The target is a cupin domain protein from Actinomycetes.

Target sequence: MQKSSLAILTVEHLEKARASSSGRSAQTVVGGQTHTLRQTLIALRAGAGLDEHENPGEATVHVLHGRVRLATRDSAWEGATGDVLVVPDARHSLAAIEDAAVLLTVAKLA

Starting minibinder sequence: SKLVDKIKNADDMKAFFKEHFGGKNLSEDDIKAFLKKVAKDSGVKDYNEDDVTDVWDEAYLSYIDNGGELSKSDADLLVLIMFQNFHQ

Backbone model:
């Protein structure tokens, strides 16, 4: 049985993100080999993010700390601590409005 | 780094596999060494080496088993992993 503290990881990875030139720090919490389910904690310094990309399947962003903006070409959504954003099946970007940490969950398609 | 700047989407990743891995017989150690070079070129000291290597190795094995074709979902996963770990 594996257990991870998202609260502890959030603090650790926010510190790493603030010290990083990319403004970003990430850690796989659930995953490894080609698991269907993958969860990654991503910490972002304000203004940092992930440029436009697609996910390998259905995905959600659970905001653990701070505030983020998820955007497609045509739409954008903001999320704050406690929110879950359902990621659209389209190219999208994610940006931190303030220092933020999220849990990205992906159900990978075969 | 050169690789992370060239690969922006699944189509780029598929083209990369064809160009650089096509006709080869890479071991997991070869994949690990490749990823260490990618990390170094990207200025990344820390990443989950075992997790990232496992994802790439399984994608490579599937690519070989599928006659030299990388699935879109495998390509999308590898791009996501690169963005999370190596992209500036």
């Amino acid at each position: 049985m594996q257990k991870s503290s998202l609260a502890i990881l959030t603090v650790e990875h926010l510190e790493k993100a603030r010290a990083s030139s990319s403004g970003r720090s990430a850690q796989t919490v659930v995953g490894g080999q080609t698991h269907t389910l993958r969860q990654t904690l991503i910490a972002l310094r304000a203004g940092a993010g992930l440029d436009e990309h697609e996910n390998p399947g259905e995905a959600t962003v659970h905001v653990l700390h701070g505030r983020v903006r998820l955007a497609t070409r045509d739409s954008a959504w903001e999320g704050a601590t406690g929110d879950v954003l359902v990621v659209p099946d389209a190219r999208h970007s994610l940006a931190a409005i303030e220092d933020a940490a999220v849990l990205l969950t992906v159900a990978k398609l075969a | 780094s050169k690789l992370v700047d060239k690969i922006k989407n699944a189509d780029d990743m598929k083209a990369f596999f064809k160009e650089h891995f096509g006709g080869k017989n890479l071991s997991e150690d070869d994949i690990k060494a490749f990823l260490k070079k990618v990390a170094k070129d990207s200025g990344v000291k820390d990443y989950n080496e075992d997790d990232v290597t496992d994802v790439w190795d399984e994608a490579y094995l599937s690519y070989i088993d599928n006659g030299g074709e990388l699935s879109k979902s495998d390509a999308d996963l590898l791009v996501l992993i690169m963005f999370q770990n190596f992209h500036q």

All structures and binding outcomes described here are computed predictions, not measurements.

What does Asp76Ala, in the binder's fifth helix, do to the starting design? It is predicted to diminish binding greatly. Asp76 rests against the target's Pro56, close to the like-charged Glu54. Alanine would remove that repulsion, yet the variant has no reliable placement on the target, a result these contacts don't explain. The starting design remains the template, the best design so far.

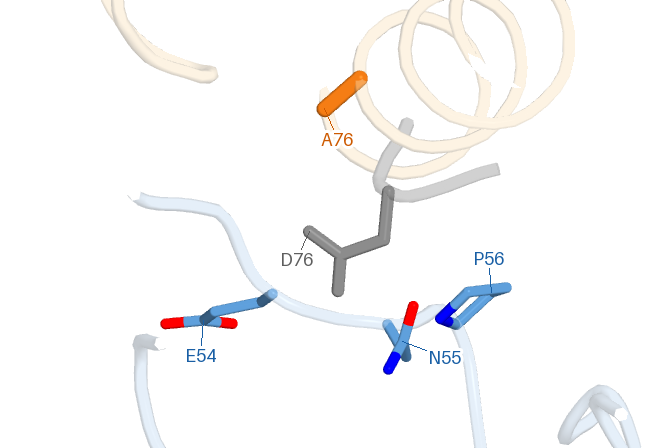
Asp76Ala overlaid on the template's pose, with the old side chain gray, the new one orange, and target residues Glu54, Asn55 and Pro56 blue. These views use one predicted model apiece and draw its polar contacts as dashes; the text goes by what most predictions agree on, which may be fewer bonds.

How does Leu77Phe, one position along, fare? Predicted affinity is far lower. Leu77 lies against the target's Pro56 and Lys108, and with phenylalanine the binding mode becomes uncertain. Both side chains are hydrophobic, so size or shape probably matters here.

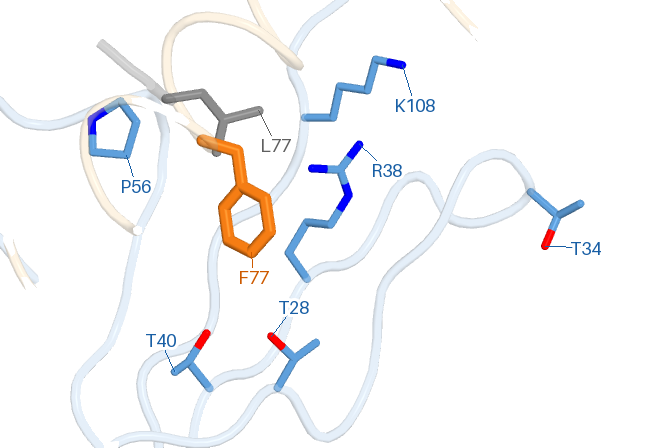
Leu77Phe among target residues including Arg38, Pro56 and Lys108.

What if Asp54Met in the fourth helix is paired with Asp74Glu in the fifth? Computed binding goes down sharply. In the template, Asp54 touches the target's Gln33 and Asp74 forms a salt bridge with its Lys108. Methionine removes one charge and glutamate moves the other outward. No convincing complex emerges, and either mutation could be responsible.

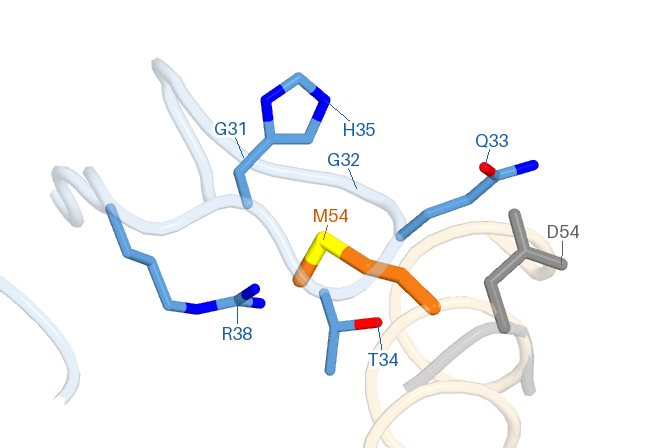
Asp54Met overlaid on the template's pose, near target residues Gly32, Gln33 and Arg38.

And Asp51Lys, in the fourth helix, with Asp74Asn? The pair is computed to be highly unfavorable. Asp51 hydrogen-bonds to the target's Thr28 and Gly32 backbone and pairs with its Arg38. Lysine would bring a positive charge to that arginine, while Asn74 cannot form a salt bridge to target Lys108. Either might explain why the variant finds no clear docking position.

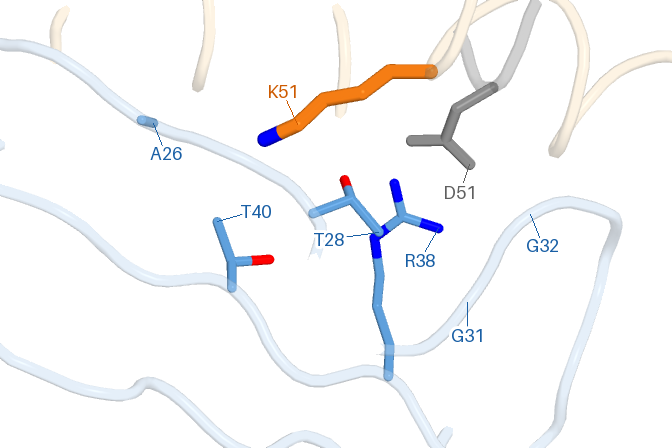
Asp51Lys overlaid on the template's pose, near target residues Thr28, Gly32 and Arg38.

What comes of combining the loop mutation Asn9Glu with Leu77Glu? Predicted affinity is much lower. Asn9 only grazes the target's Arg91, whereas Glu77 would put a charge where leucine meets the target's Pro56. That makes position 77 the likelier cause, but neither mutation is tested alone and the modelled complex is unreliable.

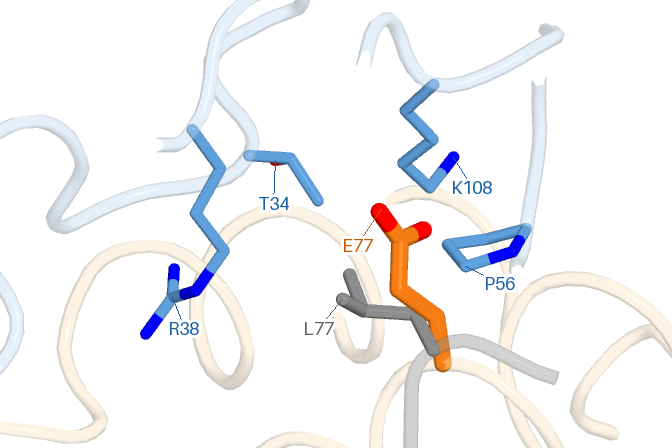
Leu77Glu overlaid on the template's pose, near target residues Arg38, Pro56 and Lys108.

How does the fifth helix respond to Ser73Glu? Computed binding goes down steeply. Ser73 hydrogen-bonds to the backbone of the target's Leu109 and Ala110. The variant cannot be placed with confidence, perhaps because a long, charged side chain cannot reproduce the close approach of a small hydroxyl.

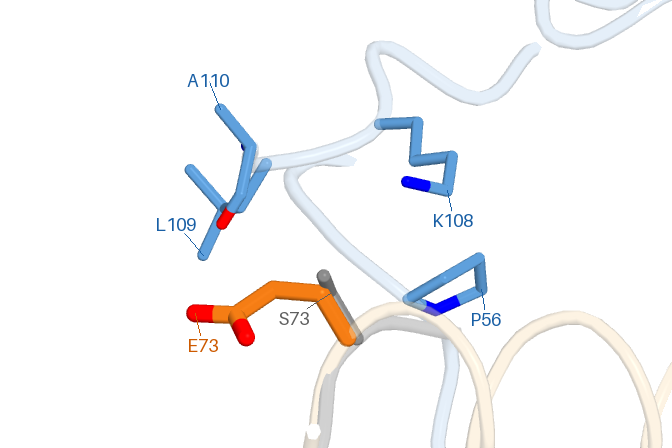
Ser73Glu overlaid on the template's pose, near target residues Lys108, Leu109 and Ala110.

What about Gln84Ile, toward the end of that helix? It is predicted to boost binding. Gln84 sits against the target's Thr40 and Ile42. Isoleucine instead meets Ile42 and Leu50, and its backbone hydrogen-bonds to the target's Arg24. A nonpolar side chain plausibly suits this greasy patch better than an amide does.

Contacts shift elsewhere too: the target's Arg38 trades its salt bridge with binder Asp51 for one with Glu58, and binder Leu80 loses touch with target Leu104. This variant becomes the template.

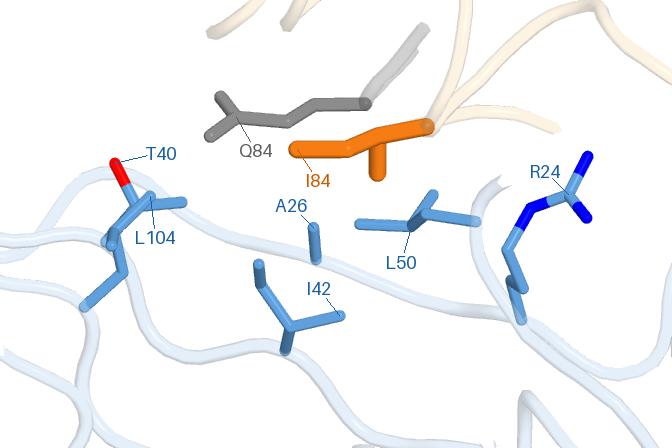
Gln84Ile with target residues including Arg24, Thr40, Ile42 and Leu50.

What is the effect of His87Glu, in the binder's tail? Predicted affinity is essentially unchanged. Both residues hydrogen-bond to the target's Arg24 through their backbone, which needs no particular side chain. Glutamate adds contact with the target's Asp51 but also brings like charges together, and the two effects may cancel. The template keeps His87.

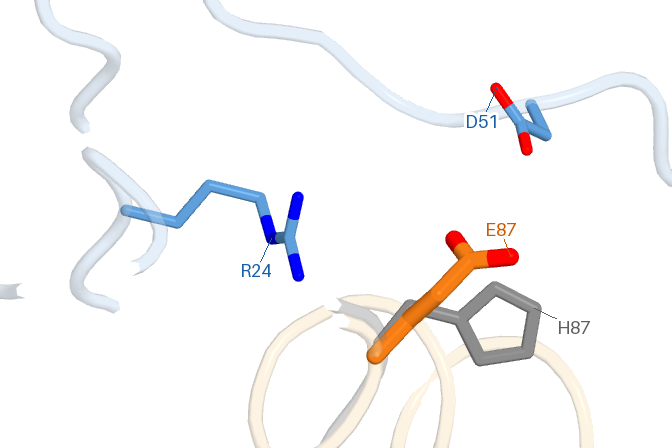
His87Glu beside target residues Arg24 and Asp51.

How do Asp76Glu and Leu80Phe, both in the fifth helix, work together? They are predicted to diminish binding severely. In the template, Asp76 touches the target's Asn55 and Pro56, near Glu54, and Leu80 leans on its His53. Both replacements are larger and may crowd this surface, but there is no trustworthy complex to show which matters.

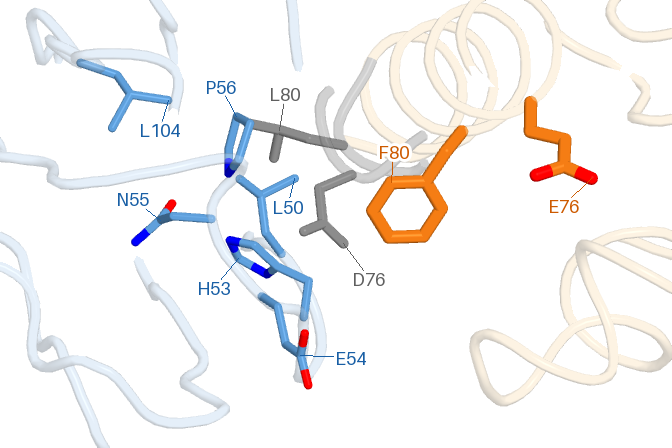
Asp76Glu and Leu80Phe overlaid on the template's pose, near target residues His53, Glu54, Asn55 and Pro56.

What happens with Asn48Gly, in the loop before the fourth helix? Computed binding goes down a long way. Asn48 only brushes the target's Ala26 and Gln27, so its contacts don't explain why the variant lacks a well-defined binding mode. One possibility is that glycine loosens the loop.

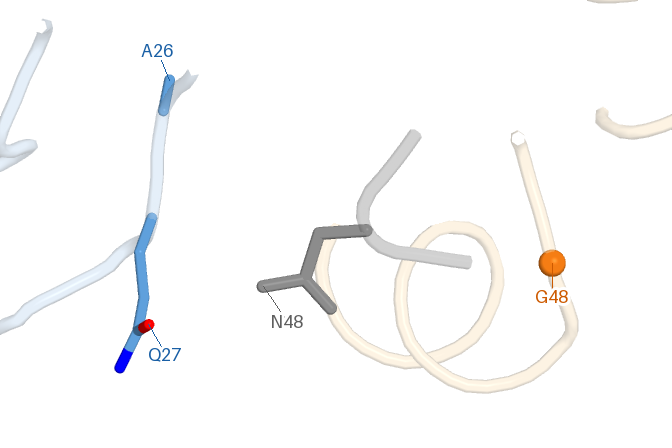
Asn48Gly overlaid on the template's pose, near target residues Ala26 and Gln27.

What if Glu58Asp, in the fourth helix, accompanies Asp76Ala? Predicted affinity is higher. The shorter Asp58 still lies against the target's Gly32 and Gln33 but gives up the salt bridge to Arg38. Ala76 keeps contact with the target's Pro56 without placing a negative charge near Glu54. Binder residues Ala10, Asn48 and Ser73 gain hydrogen bonds to target Glu54, Ala26 and Pro56 respectively, while binder Lys72 loses its salt bridge to Glu54.

Asp76Ala alone is highly unfavorable in the starting design's prediction, so its effect seems to depend on Ile84, Asp58 or both. Neither new mutation can take sole credit, and both enter the template.

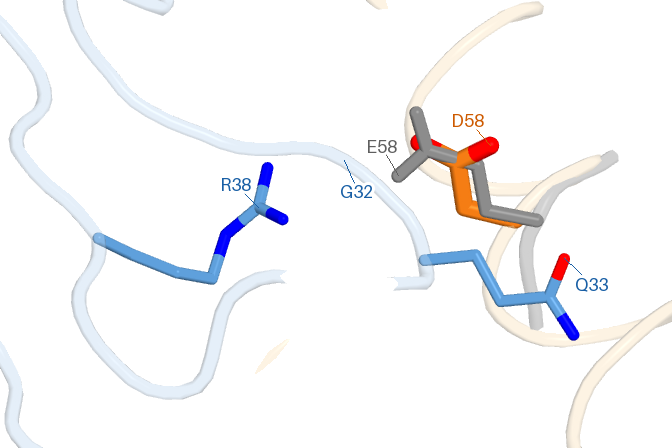
Glu58Asp with target residues Gly32, Gln33 and Arg38.

How does this template take Asp51Asn? The mutation is computed to be strongly unfavorable. Asparagine preserves the packing against the target's Gln27 and Thr28 and the hydrogen bonds to Thr28. Elsewhere, binder Asn48 loses its bond to the target's Ala26 backbone, and binder Leu61 gains contact with Gln33. These small shifts hardly explain so large a drop. The negative charge may matter in itself, even without a direct salt bridge to target Arg38.

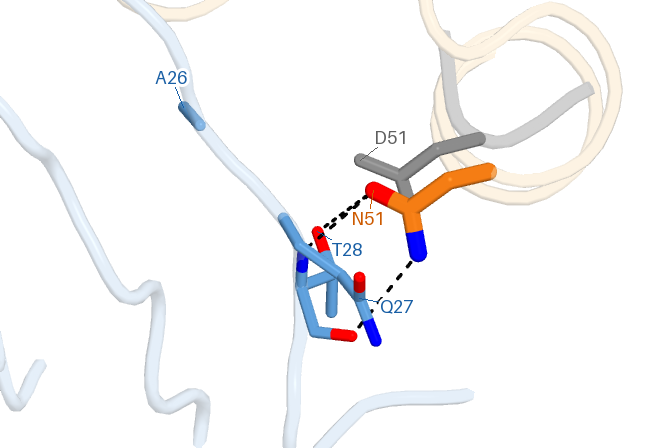
Asp51Asn with target residues Ala26, Gln27 and Thr28.

What does a hydrophobic swap, Asp58Leu, bring? Predicted affinity is far lower. Leucine touches the target's Gly32 and Gln33 just as aspartate does, but binder Asp65 loses its hydrogen bond to Gln33. Since glutamate and aspartate both serve in templates, this polar stretch may prefer an acidic neighbor to a greasy one.

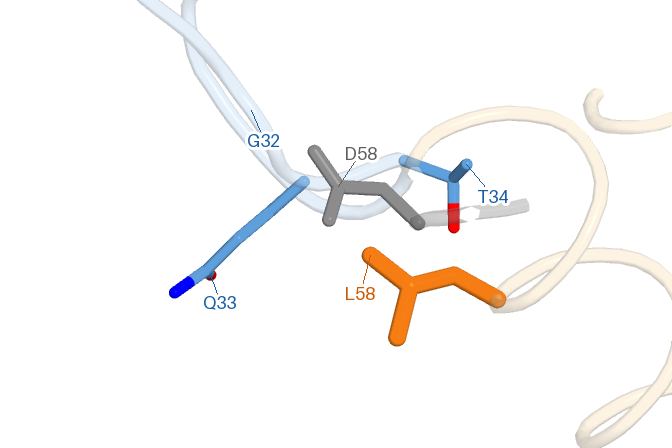
Asp58Leu with target residues Gly32, Gln33 and Thr34.

Where does Leu77Asp with Ile84Phe lead? Computed binding goes down heavily. In the template, Leu77 nestles against the target's Arg38 and Pro56, and Ile84 against its Ile42 and Leu50. Aspartate removes nonpolar surface, while phenylalanine may be too bulky for its patch. The variant's placement is uncertain, and the two effects can't be separated.

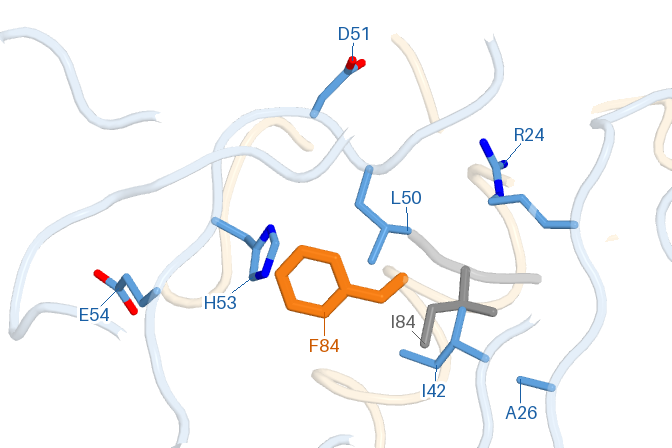
Ile84Phe overlaid on the template's pose, near target residues Arg24, Ile42 and Leu50.

How about an aromatic ring in place of serine, Ser73Phe? It is predicted to diminish binding markedly. Ser73 now hydrogen-bonds to the backbone of the target's Pro56 and Leu109 and touches Lys108. Phenylalanine, like glutamate earlier, yields no credible complex, suggesting that this spot needs a small hydrogen-bond donor.

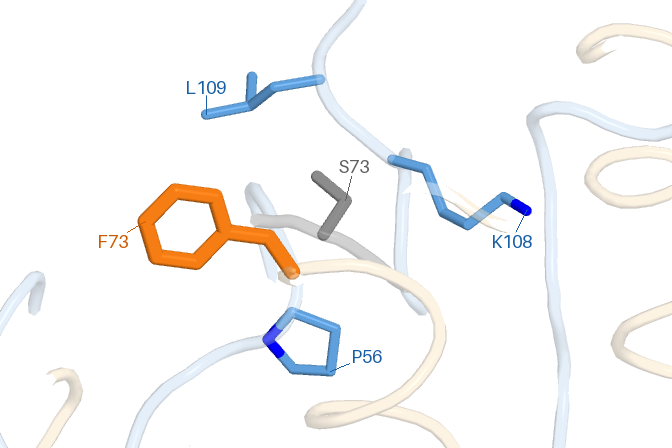
Ser73Phe overlaid on the template's pose, near target residues Pro56, Lys108 and Leu109.

And next door, what does Asp74Trp do? Predicted affinity is much lower. Asp74 pairs with the target's Lys108, which a bulky, neutral tryptophan cannot do in the same way. Losing that salt bridge is a plausible reason why no dependable binding mode appears.

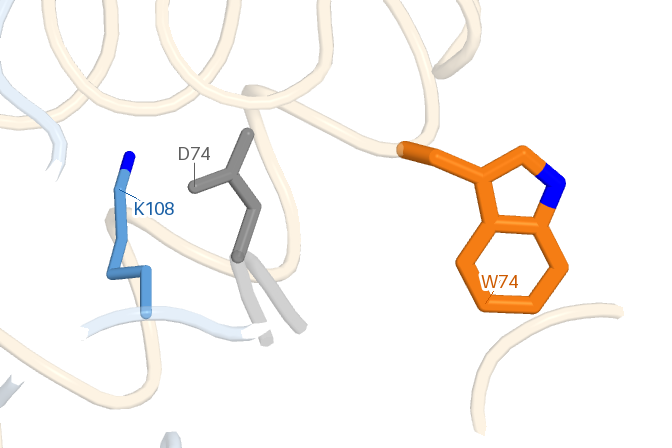
Asp74Trp overlaid on the template's pose, beside target residue Lys108.

What happens when Val55Ser, in the fourth helix, joins Asp74Trp? The combination is computed to be very unfavorable. Val55 makes only glancing contact with the target's Thr28 and Arg38, and the acidic partner of its Lys108 is again missing. Docking is unresolved, as with Asp74Trp alone, so this says little about serine except that it offers no rescue.

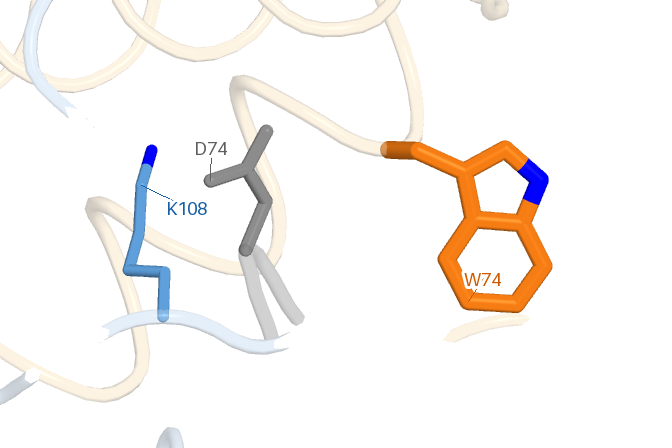
Asp74Trp from the double variant, overlaid on the template's pose beside target residue Lys108.

The best design overall carries Glu58Asp, Asp76Ala and Gln84Ile. Its interface is modelled with confidence, and its predicted affinity is far higher than that of the starting design.

Best design sequence: SKLVDKIKNADDMKAFFKEHFGGKNLSEDDIKAFLKKVAKDSGVKDYNEDDVTDVWDDAYLSYIDNGGELSKSDAALLVLIMFINFHQ

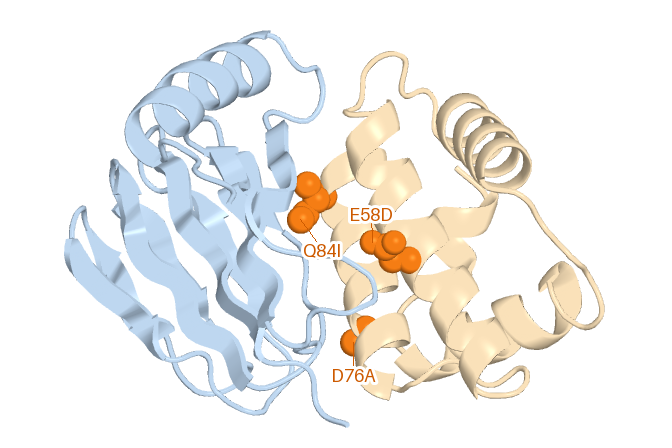
The whole final complex, with the target pale blue, the binder pale orange, and the side chains that differ from the start as orange spheres.

So what does this target want from a binder? Along the fifth helix, the predictions favor medium-sized aliphatic side chains: Ile84 on the target's Ile42 and Leu50, Leu77 on its Arg38 and Pro56, and Leu80 on its His53, though position 80 is varied only in a pair. They also favor a small hydroxyl at 73 to reach the target's backbone and an aspartate at 74 facing its Lys108. On the fourth helix, they favor Asp51 at the target's Thr28 and an acidic residue at 58 beside its Gly32 and Gln33. Alanine at 76 is favored only in the company of Asp58 and Ile84, while position 87, which bonds through its backbone, accepts histidine or glutamate.

The predictions argue against removing the charge at binder positions 51, 58 or 74, against glycine at 48, and against extra bulk on the fifth helix. Every variant that adds an aromatic ring there, alone or with another mutation, has far lower computed binding.